# Reading a nanobody interface on a bacterial HIT protein

The target is a bacterial HIT family protein, and the binder is a nanobody. All structures here are computed, and each reported effect rests on a model's assessment of the interface rather than on measurement.

Target sequence: MKTFGNFDPRSIVAEDDLFTLIWDKYPVSPGHLLIVVKRPVARFQELTDNERSRLMHWMAWSTDHLYSTLQPKPDGINFGLNDGEAAGQTVGQLHFHMIPRYRGDAPDPRGGVRFVLPERARYW

Starting nanobody: QVQLVESGGGLVQAGDSLRLSCAASGRTFSNTDSGWFRQALGKEREFVAVIDWSDGSTYYTDSVKGRFTISRDNAKNTVYLQMNSLKPEDTAVYYCARGQPIFDLDDVNELQFFYWGQGTQVTVSS

Modelled complex:
């Protein structure tokens, strides 16, 4: 039910007819971006084929944008989506995370997205 | 690419004033808020002041309220920190930064800033 409301225009990085890119209000790293679907849909399986293709375009665009504009430049990016309450979804409008990473921002970055389940994440 | 260069630091005595400048060069990312942070020897970097790009609203950490003033000159693409009534505990490297719009006034966070200067030293002797 709950969606993003009107965005502060200052936080909009880019947009088109299907998606709005915004800075995350609560960034976990400098340059943390959200790719937000404009339709009020919550789940990945509700996206149309056109929306899924456009999401891939925006992920590529965001990658290039973050590497080319931020200072210091990121050293990597985690990509992710919390699809469903069990995966930690708290907003009922689909939004894809682009989280820039910087050398030294974690003591051991191995595992990456596996740490959504921290007790099972290590394979080393 | 945005480059931020701080200037105006130096050695002063307690009670003196200093004015720091932060000039931005290169192509700036629009709609960025500007701020100052500082890092004393052996301590974590801390927030000092921020100015909202759109309406010029300002916020300060408690220890500098009433003594420091952040301001901007958009024509020169420069942000200033006027520091009055300086104290030895203000001794630090001062960094200017720019970042995303600040929404929570009492929770300014360096993760919201993605352009940083190299810093300028301010030393306040007693």
């Amino acid at each position: 039910m709950k969606t993003f409301g009107n965005f502060d225009p200052r936080s909009i990085v880019a947009e088109d007819d299907l998606f709005t890119l915004i800075w995350d209000k609560y960034p976990v790293s400098p340059g943390h971006l959200l790719i937000v679907v404009k339709r009020p849909v919550a789940r990945f399986q509700e996206l149309t084929d056109n929306e899924r293709s456009r999401l891939m375009h925006w992920m590529a665009w965001s990658t290039d944008h973050l590497y080319s504009t931020l200072q210091p430049k990121p050293d990597g990016i985690n990509f992710g989506l919390n699809d469903g309450e069990a995966a930690g979804q708290t907003v009922g409008q689909l939004h894809f995370h682009m989280i820039p990473r910087y050398r030294g921002d974690a003591p051991d970055p191995r595992g990456g997205v596996r740490f959504v389940l921290p007790e099972r994440a290590r394979y080393w | 690419q945005v480059q931020l260069v701080e200037s105006g630091g130096g050695l002063v005595q307690a009670g003196d004033s200093l004015r720091l400048s932060c000039a931005a060069s290169g192509r700036t990312f629009s709609n960025t808020d500007s701020g100052w942070f500082r890092q004393a020897l052996g301590k974590e970097r801390e927030f000092v002041a921020v100015i909202d790009w759109s309406d010029g609203s300002t916020y300060y950490t408690d220890s500098v309220k009433g003594r420091f003033t952040i301001s901007r000159d958009n024509a020169k693409n420069t942000v200033y920190l006027q520091m009055n009534s300086l104290k030895p505990e203000d001794t630090a490297v001062y960094y200017c930064a720019r970042g995303q719009p600040i929404f929570d006034l009492d929770d300014v966070n360096e993760l919201q800033f993605f352009y940083w200067g190299q810093g300028t030293q301010v030393t306040v002797s007693s």

Numbering runs sequentially along each chain, not by an antibody scheme.

At the start, CDR3 supplies most of the interface. Its F114 lies against target W23, P30 and L70, while its Q100 meets target W23 and hydrogen-bonds to the backbone of target D24. Binder D52, W53, S54 and P101 gather around target R10. Each variant is built on, and compared with, the working design, meaning the best so far.

## CDR3 and its neighbours

What does F103E, in CDR3, do to the complex?

Prediction: it binds more tightly. Like the phenylalanine, the glutamate touches target D8 and K25, although it now puts like charges together at D8. Binder D104 gains a salt bridge to target K25 and binder Y115 a hydrogen bond to the target T69 backbone, while binder F114 loses its backbone bond to target Q71. Extra negative charge near the lysine may outweigh the repulsion. F103E is carried forward.

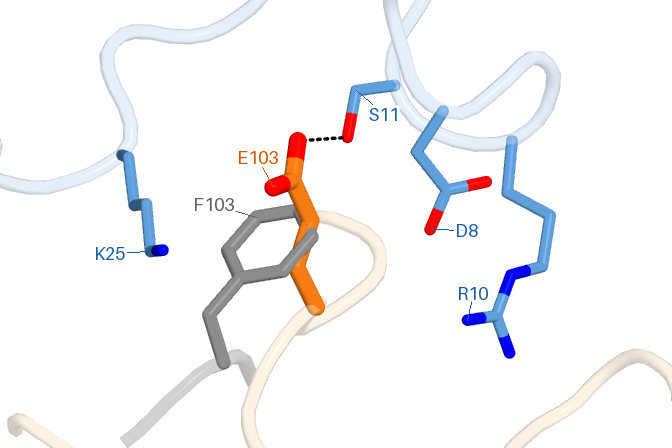
F103E near target D8, R10, S11 and K25, with the old side chain gray, the new one orange and target residues blue. Only one of the repeated predictions is pictured each time, with dashes for its possible hydrogen bonds; the text counts only contacts that most of the models share.

How does S54A/P101D, spanning CDR2 and CDR3, fare?

Prediction: it falls far behind, and the model cannot place the binder reliably. Binder S54 only grazes target R10 in the working design, whereas P101 rests against it. Aspartate might seem a natural partner for arginine, but losing proline's rigid ring could loosen the loop. Either mutation may be responsible, and neither is kept.

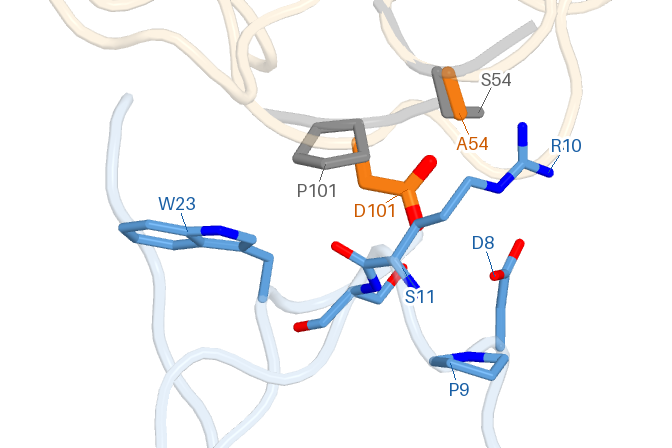
S54A/P101D laid onto the earlier pose, near target D8, R10 and W23.

What about D107W/F114I, both in CDR3?

Prediction: the pair strongly destabilizes the complex, leaving its arrangement uncertain. Binder D107 has no stable contact to lose, but F114 fits against target W23, P30, G31 and L70. Isoleucine is also hydrophobic, yet may not fill the space of a flat ring. The added tryptophan could contribute too, and both are dropped.

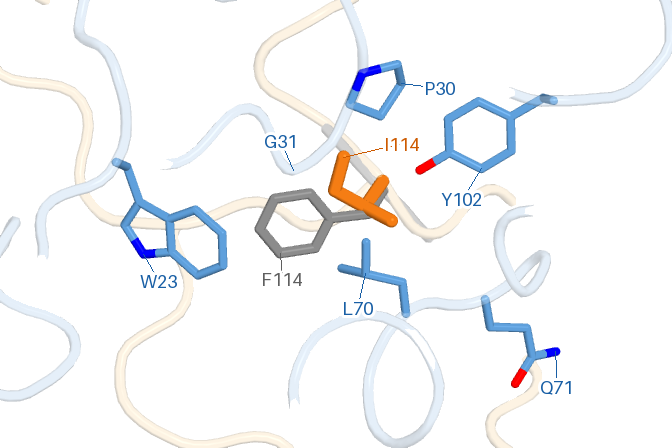
F114I laid onto the earlier pose, among target W23, P30, G31 and L70.

Does I102Q/F114V, again in CDR3, help or hurt?

Prediction: it underperforms badly in silico, with no dependable placement. Binder I102 merely brushes target R10, so suspicion falls on valine, which is much smaller than the ring it replaces. That remains an inference, and the working design stays.

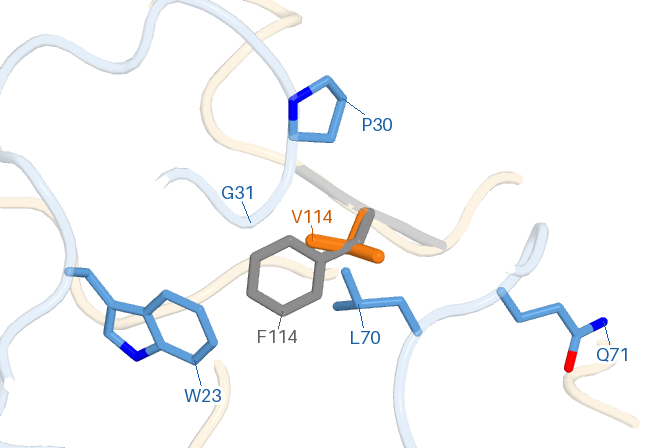
F114V laid onto the earlier pose, among target W23, P30, G31 and L70.

What happens with the single CDR3 mutation Q112E?

Prediction: binding is essentially unchanged. Glutamate lies against target P27 as the similarly shaped glutamine does. Binder F114 and W116 gain backbone bonds to target Q71, while the D104 salt bridge and Y115 hydrogen bond disappear. These shifts may cancel, and Q112 is retained.

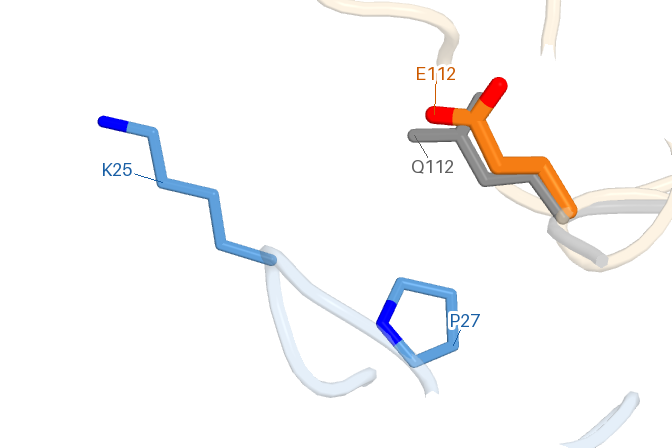
Q112E beside target K25 and P27.

## Around target R10 and W23

How does the complex respond to P101I/E103H in CDR3?

Prediction: it is greatly destabilized, and no trustworthy binding geometry emerges. The variant gives up both the proline against target R10 and the acid near target K25. Loop shape, charge or both could matter, and the pair is discarded.

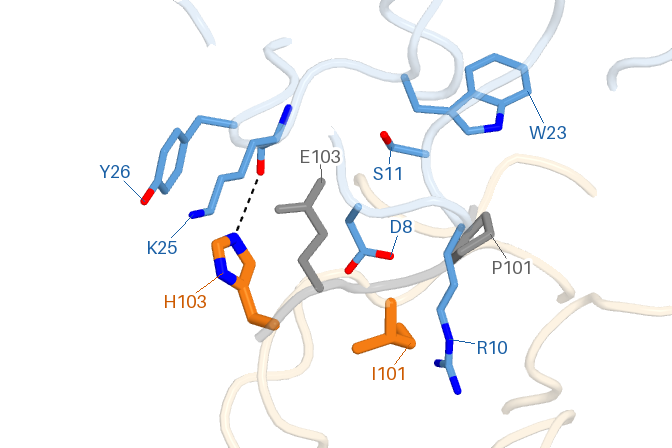
P101I/E103H near target D8, R10, W23 and K25.

Where does T32G/Q100P, in CDR1 and CDR3, land?

Prediction: far behind, with the binder's position unresolved. Binder T32 makes no consistent contact, but Q100 touches target W23 and bonds to the target D24 backbone. Proline cannot donate that hydrogen bond, and glycine may make CDR1 more flexible. Neither is kept.

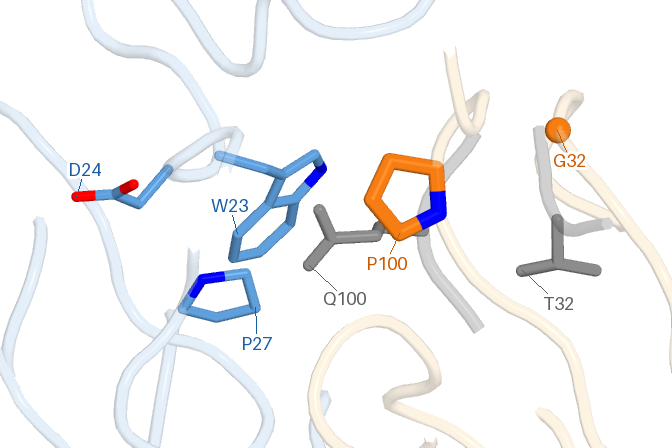
T32G/Q100P near target W23, D24 and P27.

What if S54T in CDR2 accompanies F114I?

Prediction: binding is much weaker, and the docking is again unreliable. Serine to threonine is a modest change at a marginal contact with target R10. Since F114I has now fared poorly with different partners, the lost ring is the likelier cause. The working design stands.

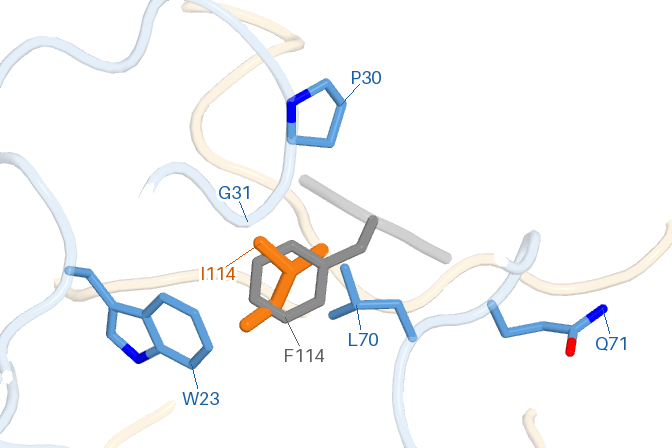
F114I among target W23, P30, G31 and L70.

And the CDR3 pair P101T/F114Y?

Prediction: it underperforms by a wide margin, without settling into a clear arrangement. Tyrosine keeps the ring but brings a hydroxyl to the largely nonpolar patch around target W23 and L70. Because the proline beside target R10 also goes, tyrosine cannot be judged separately. Both are set aside.

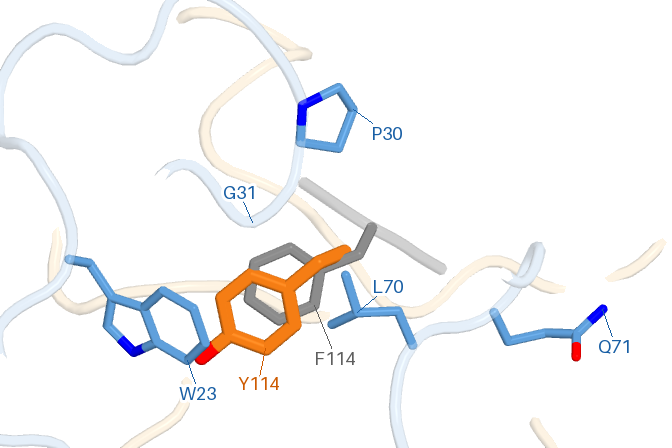
F114Y among target W23, P30, G31 and L70.

What follows from R27S in CDR1 together with P101I?

Prediction: the complex is heavily destabilized, and its geometry is in doubt. Binder R27 has no lasting target contact. Every replacement of P101, whether charged, polar or hydrophobic, has accompanied a large loss, suggesting that proline shapes the loop against target R10. This pair is also dropped.

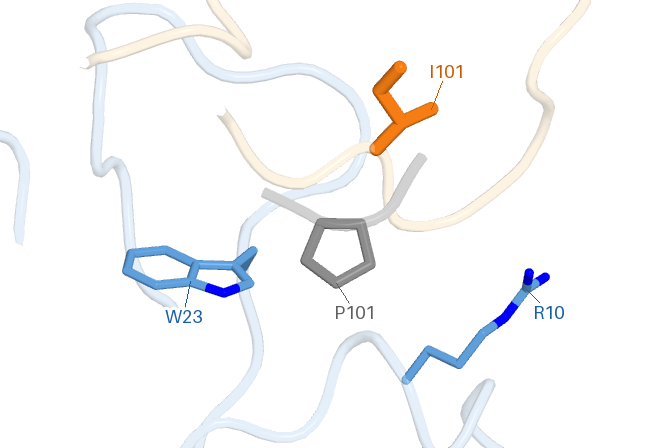
P101I laid onto the earlier pose, near target R10 and W23.

## The end of CDR3 and the other loops

How does L111M/Y115N, late in CDR3, compare?

Prediction: it binds far more tightly. Flexible methionine keeps leucine's contacts with target P27, V28 and P30 and adds S29. Asparagine trades tyrosine's bond to the target T69 backbone for one to the target Q71 backbone. Binder F114 and W116 also gain backbone bonds to Q71, although binder D104 loses its salt bridge. A smaller residue at 115 may let the backbones pair, but the credit cannot be divided. Both mutations join the working design.

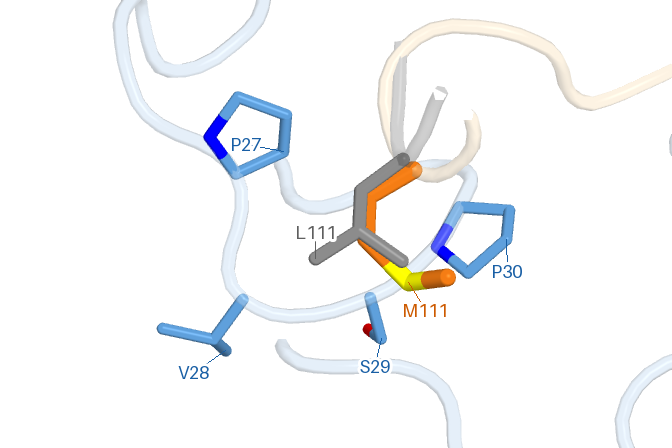
L111M along target P27, V28, S29 and P30.

What is the effect of D52Q/N115F, in CDR2 and CDR3?

Prediction: binding is weaker. Glutamine only skims target R10, where aspartate forms a salt bridge. Phenylalanine touches target T69, L70 and Q71, but both position 115 and binder W116 lose their bonds to Q71. New bonds from binder E103 to target S11 and binder D104 to target K25 apparently do not compensate, so the variant is dropped.

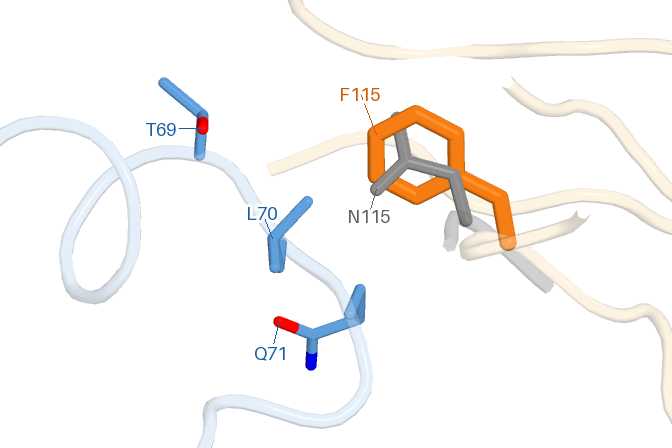
N115F beside target T69, L70 and Q71.

How about F29L/D52N, in CDR1 and CDR2?

Prediction: it comes out ahead. Binder F29 has no steady contact by this stage, whereas leucine reaches target T69. Asparagine gives up the salt bridge to target R10, which therefore seems dispensable. The leucine contact may explain the gain, though it is not tested alone. Both are carried forward.

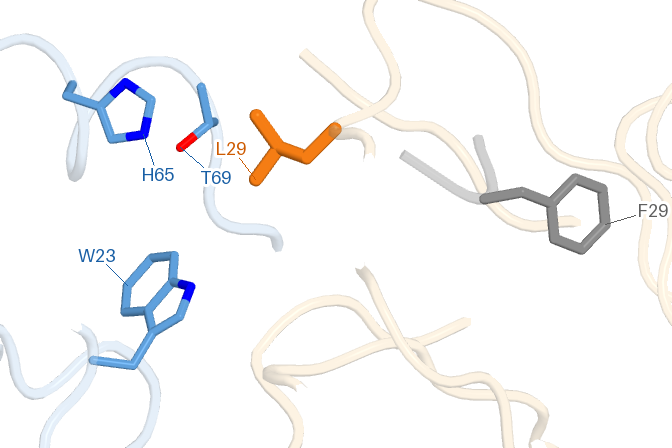
F29L near target W23, H65 and T69, with the old binder laid onto the new pose.

What does W53E/D106E, in CDR2 and CDR3, bring?

Prediction: it stabilizes the complex. Neither original residue holds a regular contact in the working design. Binder E53 just reaches target R10, and E106 remains uninvolved. Meanwhile, binder D33 gains a salt bridge to R10 and binder T32 a backbone hydrogen bond to it. Replacing bulky tryptophan with an acid may help the arginine settle against CDR1. Both mutations stay.

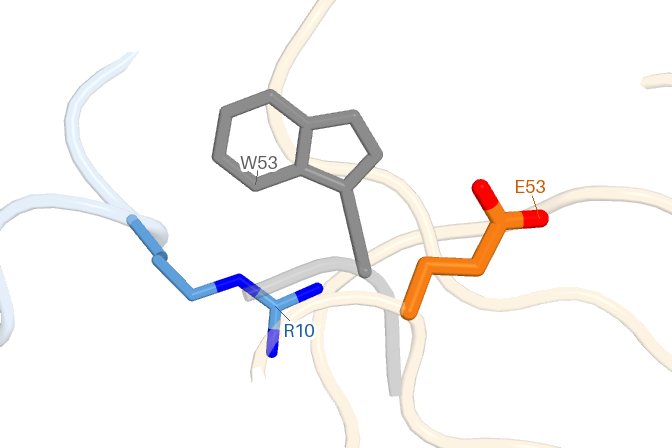
W53E beside target R10.

What happens when M111L/N115Y restores the original CDR3 residues in this new setting?

Prediction: it underperforms. Leucine touches only target V28, and tyrosine returns to the target T69 backbone. Binder F114 loses its backbone bond to target Q71, and binder Q1 and T32 lose hydrogen bonds too. Gains elsewhere, including binder D104's salt bridge to target K25, seem insufficient. The working design keeps methionine and asparagine.

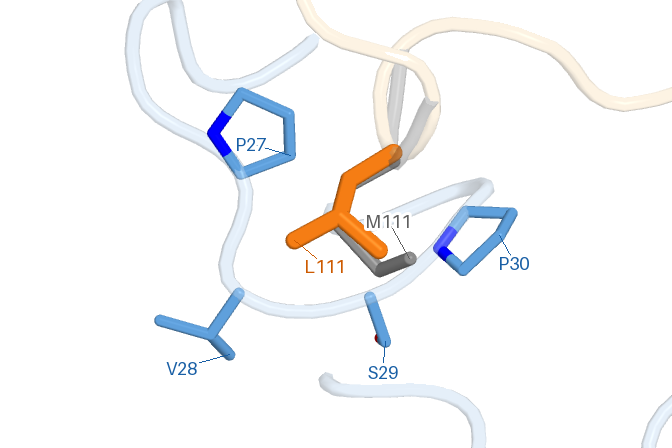
M111L along target P27, V28, S29 and P30.

## The whole interface

The best design carries F29L/D52N/W53E/F103E/D106E/L111M/Y115N. It comes out far ahead of the start in the prediction, with a confidently modelled interface.

Final nanobody: QVQLVESGGGLVQAGDSLRLSCAASGRTLSNTDSGWFRQALGKEREFVAVINESDGSTYYTDSVKGRFTISRDNAKNTVYLQMNSLKPEDTAVYYCARGQPIEDLEDVNEMQFFNWGQGTQVTVSS

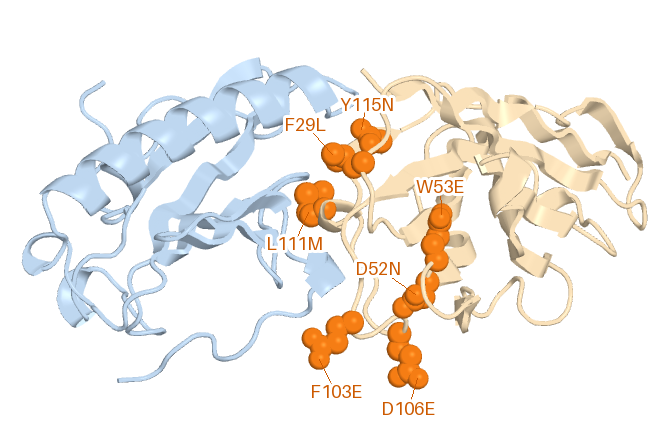
The final complex, with the target pale blue, the binder pale orange and side chains that differ from the start as orange spheres.

The predictions favor keeping binder F114 against target W23, P30, G31 and L70, Q100 by target W23 and D24, and P101 against target R10. They disfavor smaller branched residues at 114, proline at 100 and any tested replacement at 101, although all this evidence comes from paired mutations.

They also favor flexible M111 along target P27 to P30, together with small, polar N115 in place of an aromatic ring, with binder F114 and W116 pairing with the target Q71 backbone. Position 112 accepts glutamine or glutamate, and leucine at 29 suits target T69.

Finally, the predictions favor acidic and polar partners for the target's positive charges. In the final model, binder E103 forms a salt bridge with target K25, while target R10 is held by binder D33, N52 and the T32 backbone.